Side-chain replacements in a minibinder against a bacterial DUF3127 domain-containing protein

Exposed aromatic rings lie among charged and polar side chains on the strands and loops that form this site on a bacterial DUF3127 domain-containing protein. A binder faces the problem of covering those rings without leaving the neighbouring polar groups deprived of both water and partners. The starting design is a helical minibinder of 78 residues.

Target sequence: MYELSGTVKQIFEEKTFGSGFNVREFVVTTEADKYPQDICLQCVKEKVEMVNQLKEGEKVKVSFDLRGREYQGRYFVNLNAWKVESAGAGSDSSNNGDEPPPFDPSDEILDEEPPF

Starting binder sequence: SMLRRKLVKETIMGLAFQKIMPEDRARELINLLENGDPREAAREVIRIIRAMLKRSDDYRDDYEKFIRIAEEFIRELN

In silico complex, binder last:
Amino acid sequence: MYELSGTVKQIFEEKTFGSGFNVREFVVTTEADKYPQDICLQCVKEKVEMVNQLKEGEKVKVSFDLRGREYQGRYFVNLNAWKVESAGAGSDSSNNGDEPPPFDPSDEILDEEPPF
Amino acid sequence: SMLRRKLVKETIMGLAFQKIMPEDRARELINLLENGDPREAAREVIRIIRAMLKRSDDYRDDYEKFIRIAEEFIRELN
């Protein structure tokens, strides 16, 4: 389990593939003393709603998994976000706790996917 | 058949977007699908997904559905 904190820099359009597999990317500029990094993360399926609620400039803490892949000697990584918490963006809601994290390995049943 | 070809193309695009295959390979497969050997393009999609599923259970049912789409497409070409 991994976390990062930062400021939402960019939110990309949702994409839908095949028979309804939804994906959305967003970029967070990390909190760093000297060299902030622009980190792109993806949400898939029902987790896309977390990204739909974000705004550019919002401070967030993102919980994510690393999804690594090798193809013909080339290596890739995808940062799959499963929870996003607002860290100072104004919200009228007094409830900072959201629904429990969904379960990742059980394939889909949940509105949210926990990445355990 | 035109619908299934579109679904196979979208599957290729989705695999690249999720970094399951490189973008340059996805472009090659889409070109093969549209302008070359569509059966071989679909077979390669199946091979890529199966290789990924040997190392991951994430969204297995969804990826198996993508395999079935490609398999149905191949059957339509016969």

However plausible, the structures and binding effects described here are computed, not measured. Each candidate carries a replacement in the parent sequence, meaning the best design up to that point, and is compared with it.

(1) Y59N changes a binder loop tyrosine that rests against target Phe21, Val44 and Lys45. Predicted affinity is essentially unchanged, and the parent sequence is kept. Asn59 retains only the Phe21 contact, while binder Gln18 gains a hydrogen bond to target Gln42. The wider reach of the ring appears either dispensable or offset by that bond.

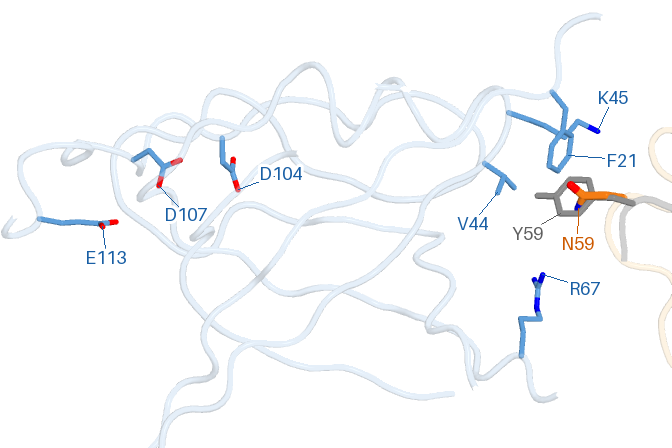
Y59N near target Phe21, Val44, Lys45 and Arg67, with the old side chain in gray, the new one in orange and target residues in blue. The close-ups each come from a single predicted structure, whose polar contacts are dashed; the text follows the consensus of the predictions, so the two can differ.

(2) F17M alters helix 1, where binder Phe17 touches target Lys15, Phe17, Val23 and Glu25 and makes a backbone hydrogen bond to Gln42. Predicted affinity increases, and this candidate becomes the parent sequence. Met17 keeps the same partners, and binder Lys65 loses its hydrogen bond to target Ser19. These contacts do not explain the gain, although a flexible side chain may fit the patch more comfortably than a rigid ring.

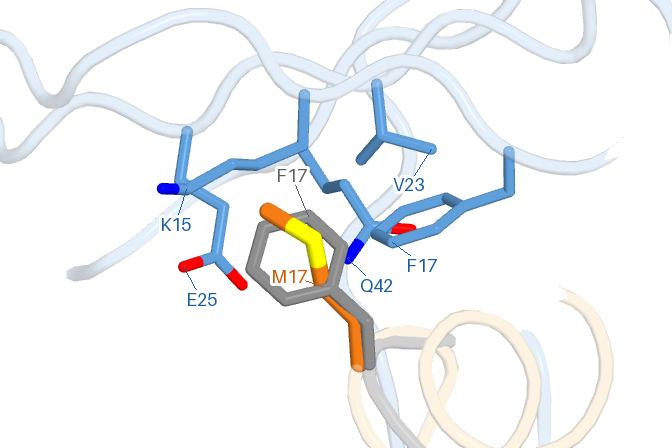
F17M with target Lys15, Phe17, Val23, Glu25 and Gln42.

(3) D58Q replaces a binder loop aspartate that lies against target Arg67 and forms a salt bridge with it. The candidate is expected to be a weaker binder and is set aside. Gln58 offers Arg67 only a hydrogen bond, which suggests that a neutral amide is an incomplete substitute for a carboxylate beside this arginine.

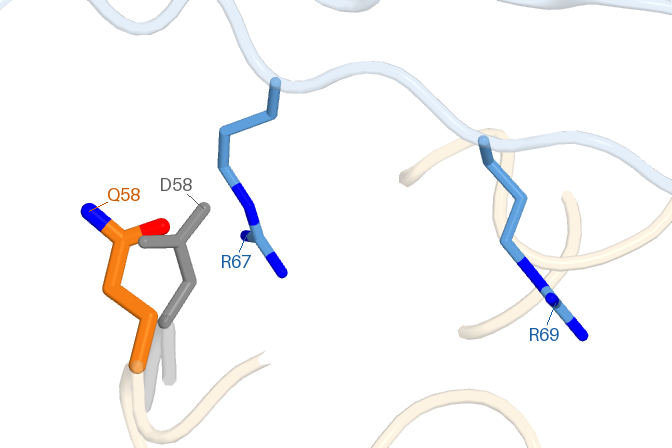
D58Q beside target Arg67 and Arg69.

(4) E44D shortens a glutamate in binder helix 3 that only grazes target Tyr71. There is no appreciable change in predicted affinity, so Glu44 stays. Asp44 has no persistent contact with the target, consistent with a peripheral position that contributes little.

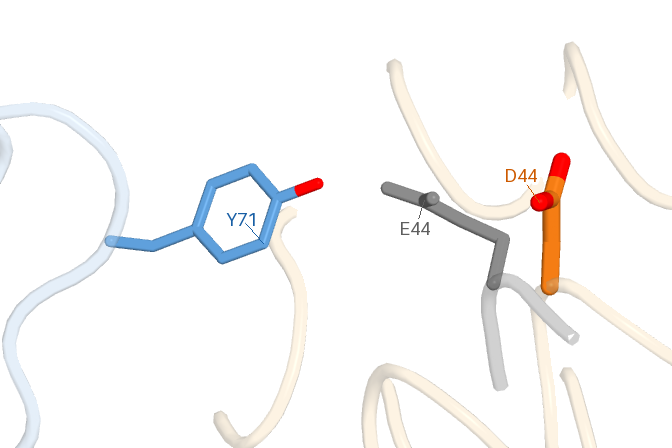
E44D and target Tyr71.

(5) D62S acts on binder helix 4, where Asp62 contacts target Phe21 and Lys45 and pairs its charge with the lysine. Predicted affinity decreases sharply, and the replacement is dropped. The candidate cannot be placed reliably on the target, so its contacts are unknown. Removal of the salt bridge is a likely cause, since serine is both uncharged and shorter.

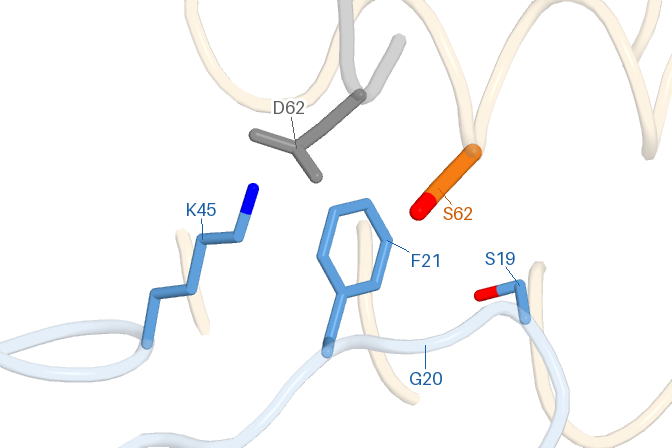
D62S with target Ser19, Gly20, Phe21 and Lys45.

(6) R25I exchanges an arginine in binder helix 2 that both leans on target Tyr71 and hydrogen-bonds to it. The candidate is expected to bind about as well as the parent sequence, which is retained. Ile25 still touches Tyr71 but cannot supply the hydrogen bond. Elsewhere, binder Lys19 gains a salt bridge to target Glu25, binder Ile20 a backbone hydrogen bond to target Arg69, and binder Glu44 a hydrogen bond to Tyr71. Nonpolar contact with the ring, together with these adjustments, may make up for the loss.

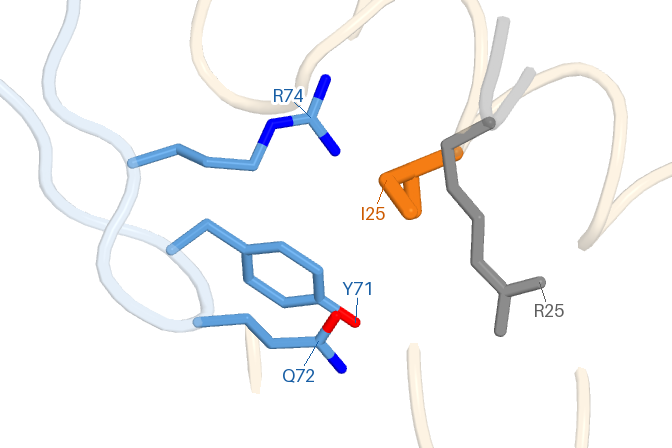
R25I near target Tyr71, Gln72 and Arg74.

(7) M17G removes the binder side chain that lies across target Lys15, Phe17, Val23 and Glu25. Predicted affinity decreases, and Met17 is kept. Gly17 preserves only the backbone hydrogen bond to target Gln42, and the binder shifts. Its Pro22 and Ile48 lose touch with target Arg74 and Tyr71, respectively, while its Lys19 and Tyr59 pick up target Glu25 and Glu46. The new interactions apparently do not repay the cost of uncovering the patch, and glycine may also loosen the helix.

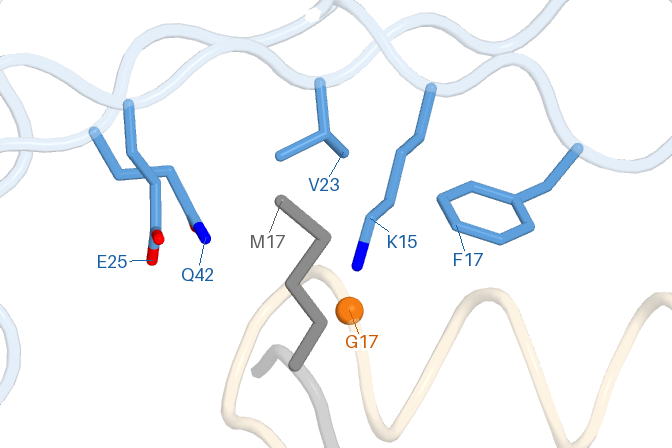
M17G with target Lys15, Phe17, Val23, Glu25 and Gln42.

(8) R25N puts a short amide in place of the binder arginine that contacts and hydrogen-bonds to target Tyr71. A weaker binder is expected, and the parent sequence stands. Asn25 touches Tyr71 and hydrogen-bonds to target Arg74, while binder Lys19 and Glu44 gain the same interactions as in candidate 6. Because isoleucine is tolerated, the position may depend less on charge than on nonpolar surface, which the arginine stem also provides and asparagine largely lacks.

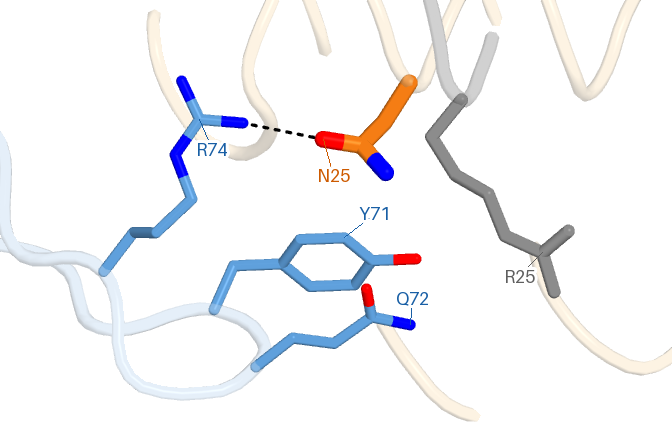
R25N near target Tyr71, Gln72 and Arg74.

(9) Y59V returns to the binder tyrosine that contacts target Phe21, Val44 and Lys45. This candidate is expected to be a much weaker binder and is not carried forward. No dependable bound arrangement emerges. Loss of the ring alone is an unlikely explanation, given the result with asparagine. Valine branches close to the backbone and may suit the conformation of this loop poorly.

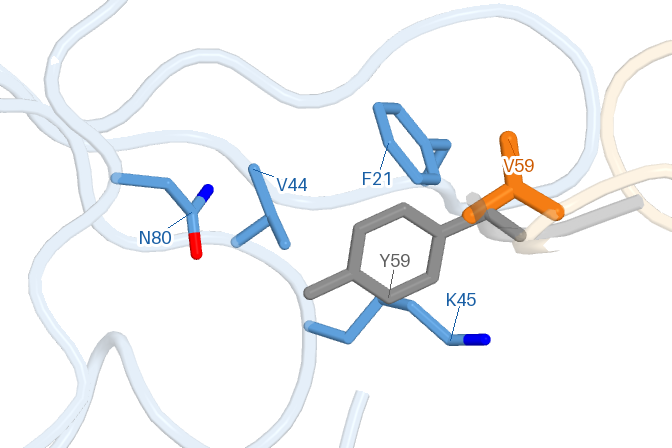
Y59V with target Phe21, Val44, Lys45 and Asn80.

(10) I20R changes a binder loop isoleucine that sits against target Arg69. A large decrease in predicted affinity follows, so Ile20 remains. The position of the binder is too uncertain for new contacts to be assigned. A plausible reason is that the replacement brings a positive charge up to target Arg69 and nearby Arg67, trading a nonpolar contact for repulsion.

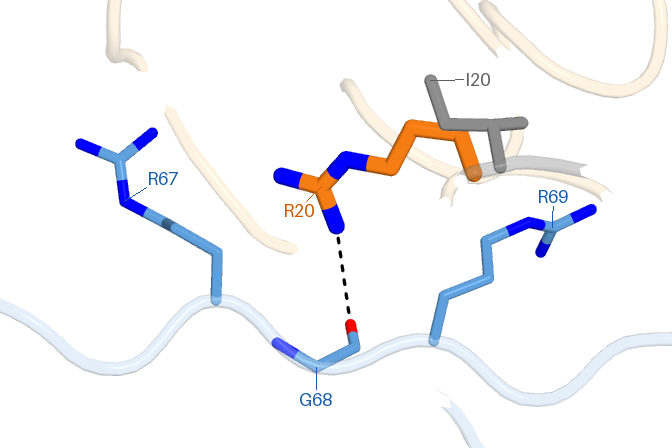
I20R beside target Arg67, Gly68 and Arg69.

(11) E44L substitutes a hydrophobic side chain for the binder glutamate at the edge of target Tyr71. Predicted affinity stays about level, and the replacement is not adopted. Leu44, like Asp44, makes no lasting contact with the target. Tolerance of such different side chains suggests that this position has little part in recognition.

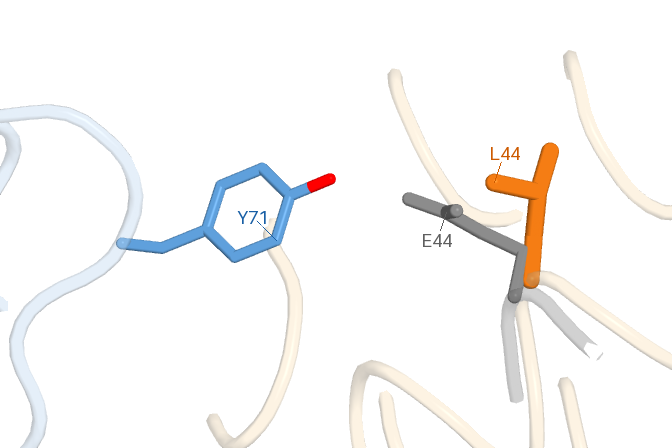
E44L and target Tyr71.

(12) F66Y adds a hydroxyl to the ring in binder helix 4 that meets target Phe21. Predicted affinity decreases, and Phe66 is retained. Tyr66 still meets Phe21, so the contacts leave the loss unexplained. One possibility is that the hydroxyl is partly shielded from water without finding a hydrogen-bond partner.

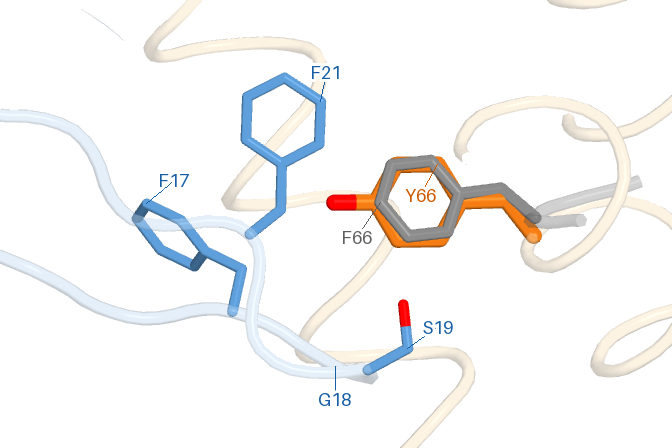
F66Y with target Phe17, Gly18, Ser19 and Phe21.

(13) K19Y replaces a binder loop lysine that hydrogen-bonds to target Asn78. The result is expected to be a weaker binder, leaving the parent sequence as it is. Tyr19 lies against Asn78 but makes its hydrogen bond to target Glu25. The binder also moves on the target, and its Lys65 regains a hydrogen bond to target Ser19. Loss of the bond to Asn78, or the movement needed to accommodate a ring, may outweigh these additions.

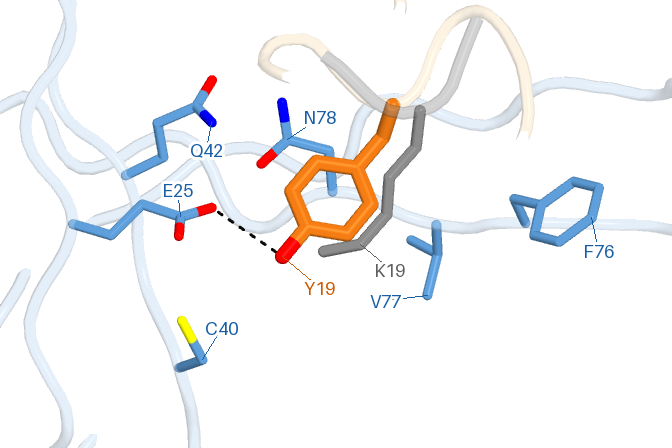
K19Y among target Glu25, Gln42, Phe76 and Asn78.

(14) G14I introduces a side chain in binder helix 1, where Gly14 makes only marginal contact with target Phe17. Predicted affinity increases greatly, and the candidate becomes the parent sequence, now F17M + G14I. Ile14 contacts both Phe17 and Phe21 of the target. Around it, binder Glu10 reaches target Phe17, binder Phe66 reaches target Ser19, and binder Met17 gains a backbone hydrogen bond to target Asn78 while losing contact with Glu25. Isoleucine probably fills a gap beside the aromatic rings, and it may also steady the helix relative to glycine.

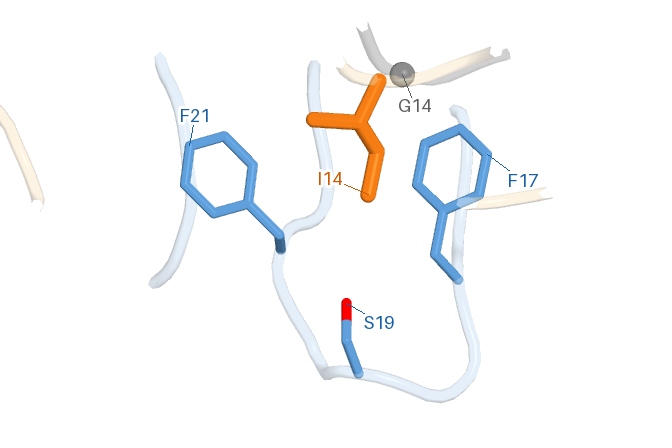
G14I with target Phe17, Ser19 and Phe21.

(15) Y59N is made in the current parent sequence, where Tyr59 still rests against target Phe21, Val44 and Lys45. The candidate is expected to be a stronger binder and is adopted as the parent sequence. Asn59 keeps the Phe21 contact and forms a hydrogen bond to target Arg67 that is absent in candidate 1. With Ile14 and Met17 present, the loop may be better placed to make this bond. A replacement that is neutral in one background can thus be useful in another.

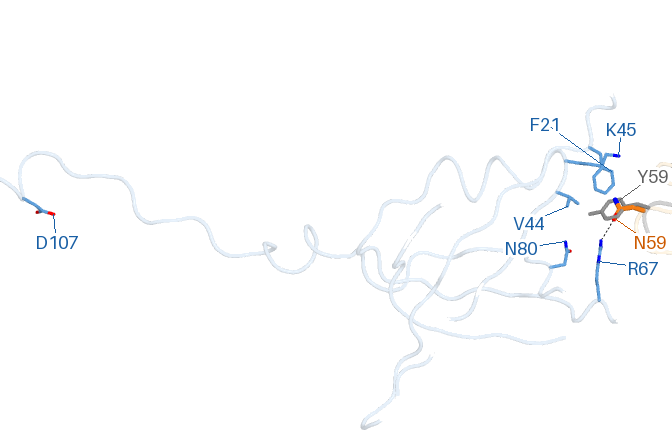
Y59N with target Phe21, Val44, Lys45, Arg67 and Asn80.

(16) K19M removes the charge from binder Lys19, which now lies along target Phe76 and Asn78 and hydrogen-bonds to the latter. Predicted affinity decreases steeply, and Lys19 is kept. Met19 touches only Phe76, and binder Met17 and Gln18 also lose their backbone hydrogen bonds to Asn78. Both tyrosine and methionine give up the bond from position 19 to Asn78, suggesting that the lysine amino group helps hold this segment in register.

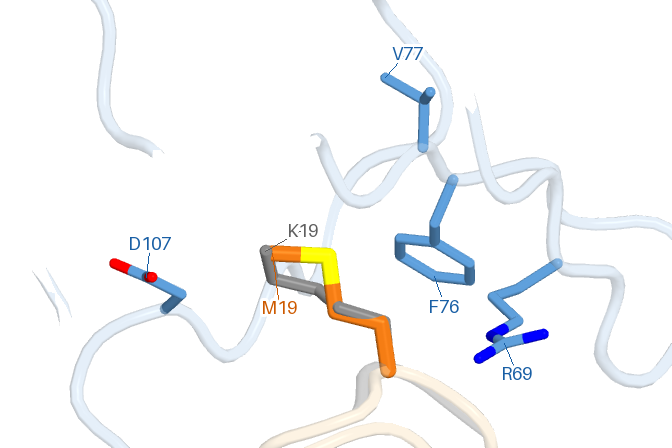
K19M near target Arg69, Phe76 and Val77, with the previous binder superimposed on the new pose.

(17) M17L places a branched side chain where binder Met17 contacts target Lys15, Phe17 and Val23 and makes backbone hydrogen bonds to Gln42 and Asn78. Little difference in affinity is predicted, and the parent sequence is retained. Leu17 covers the same patch, keeps the Gln42 bond and adds contact with target Pro115, although binder residues 17 and 18 lose their backbone bonds to Asn78. Similar aliphatic bulk seems sufficient, with the extra contact perhaps balancing the lost bonds.

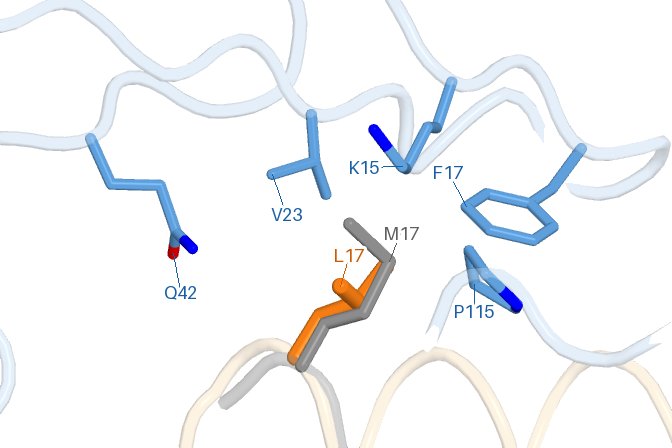
M17L with target Lys15, Phe17, Val23, Gln42 and Pro115.

(18) Q18Y changes a glutamine in binder helix 1 that touches target Phe21, hydrogen-bonds to Gln42, and makes backbone hydrogen bonds to Arg69 and Asn78. A far weaker binder is expected, and the candidate is discarded. Tyr18 contacts only target Val44. Binder Met17 and Lys19 lose their hydrogen bonds to Asn78, and binder Asp58 no longer fits closely against target Arg67. The ring is probably too bulky for this polar junction and displaces its neighbours.

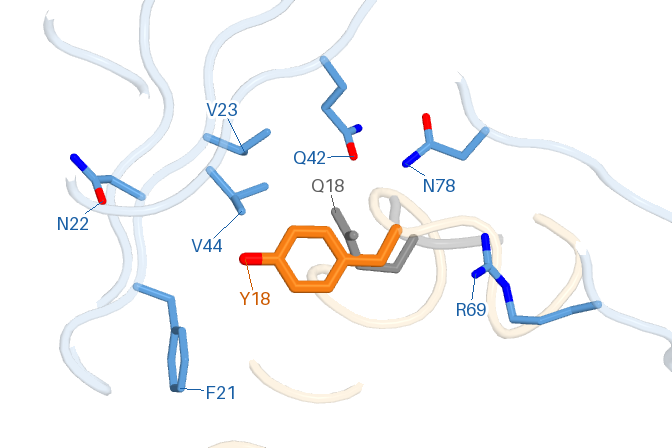
Q18Y among target Phe21, Gln42, Val44, Arg69 and Asn78.

The best design overall is candidate 15, G14I + F17M + Y59N. It is expected to be a much stronger binder than the starting design, and its interface is modelled with confidence.

Final binder sequence: SMLRRKLVKETIMILAMQKIMPEDRARELINLLENGDPREAAREVIRIIRAMLKRSDDNRDDYEKFIRIAEEFIRELN

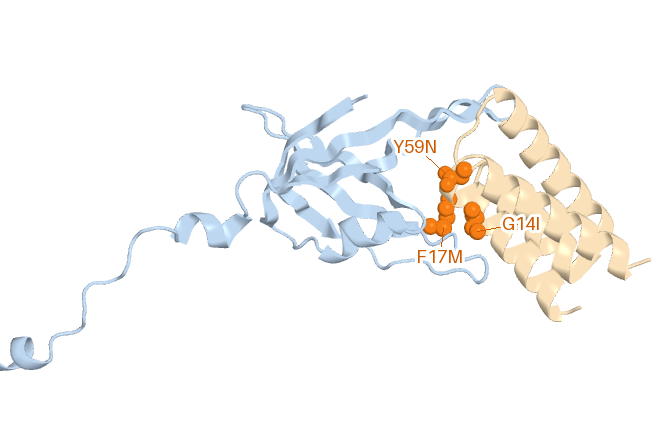
The whole final complex, with the target in pale blue, the binder in pale orange and the side chains that differ from the start as orange spheres.

Against this target, the predictions favor nonpolar cover over the region around target Phe17, Phe21 and Val23. On the binder, this means isoleucine rather than glycine at position 14, methionine or leucine at 17, and phenylalanine rather than tyrosine at 66. At target Tyr71, they favor a binder residue 25 with substantial aliphatic surface, such as arginine or isoleucine, over asparagine. Binder position 44 accepts either an acidic or a hydrophobic residue.

The favored polar contacts are more specific. Binder Gln18 and Lys19 support a hydrogen-bond network with target Gln42, Arg69 and Asn78. Binder Asp58 supplies a negative charge for target Arg67 and Arg69, and binder Asp62 does so for target Lys45. Once Ile14 and Met17 are in place, asparagine is preferred at binder position 59, where it reaches target Arg67. The predictions argue against neutralizing either binder aspartate, and against tyrosine at 18, tyrosine or methionine at 19, arginine in place of Ile20, valine at 59 and glycine at 17.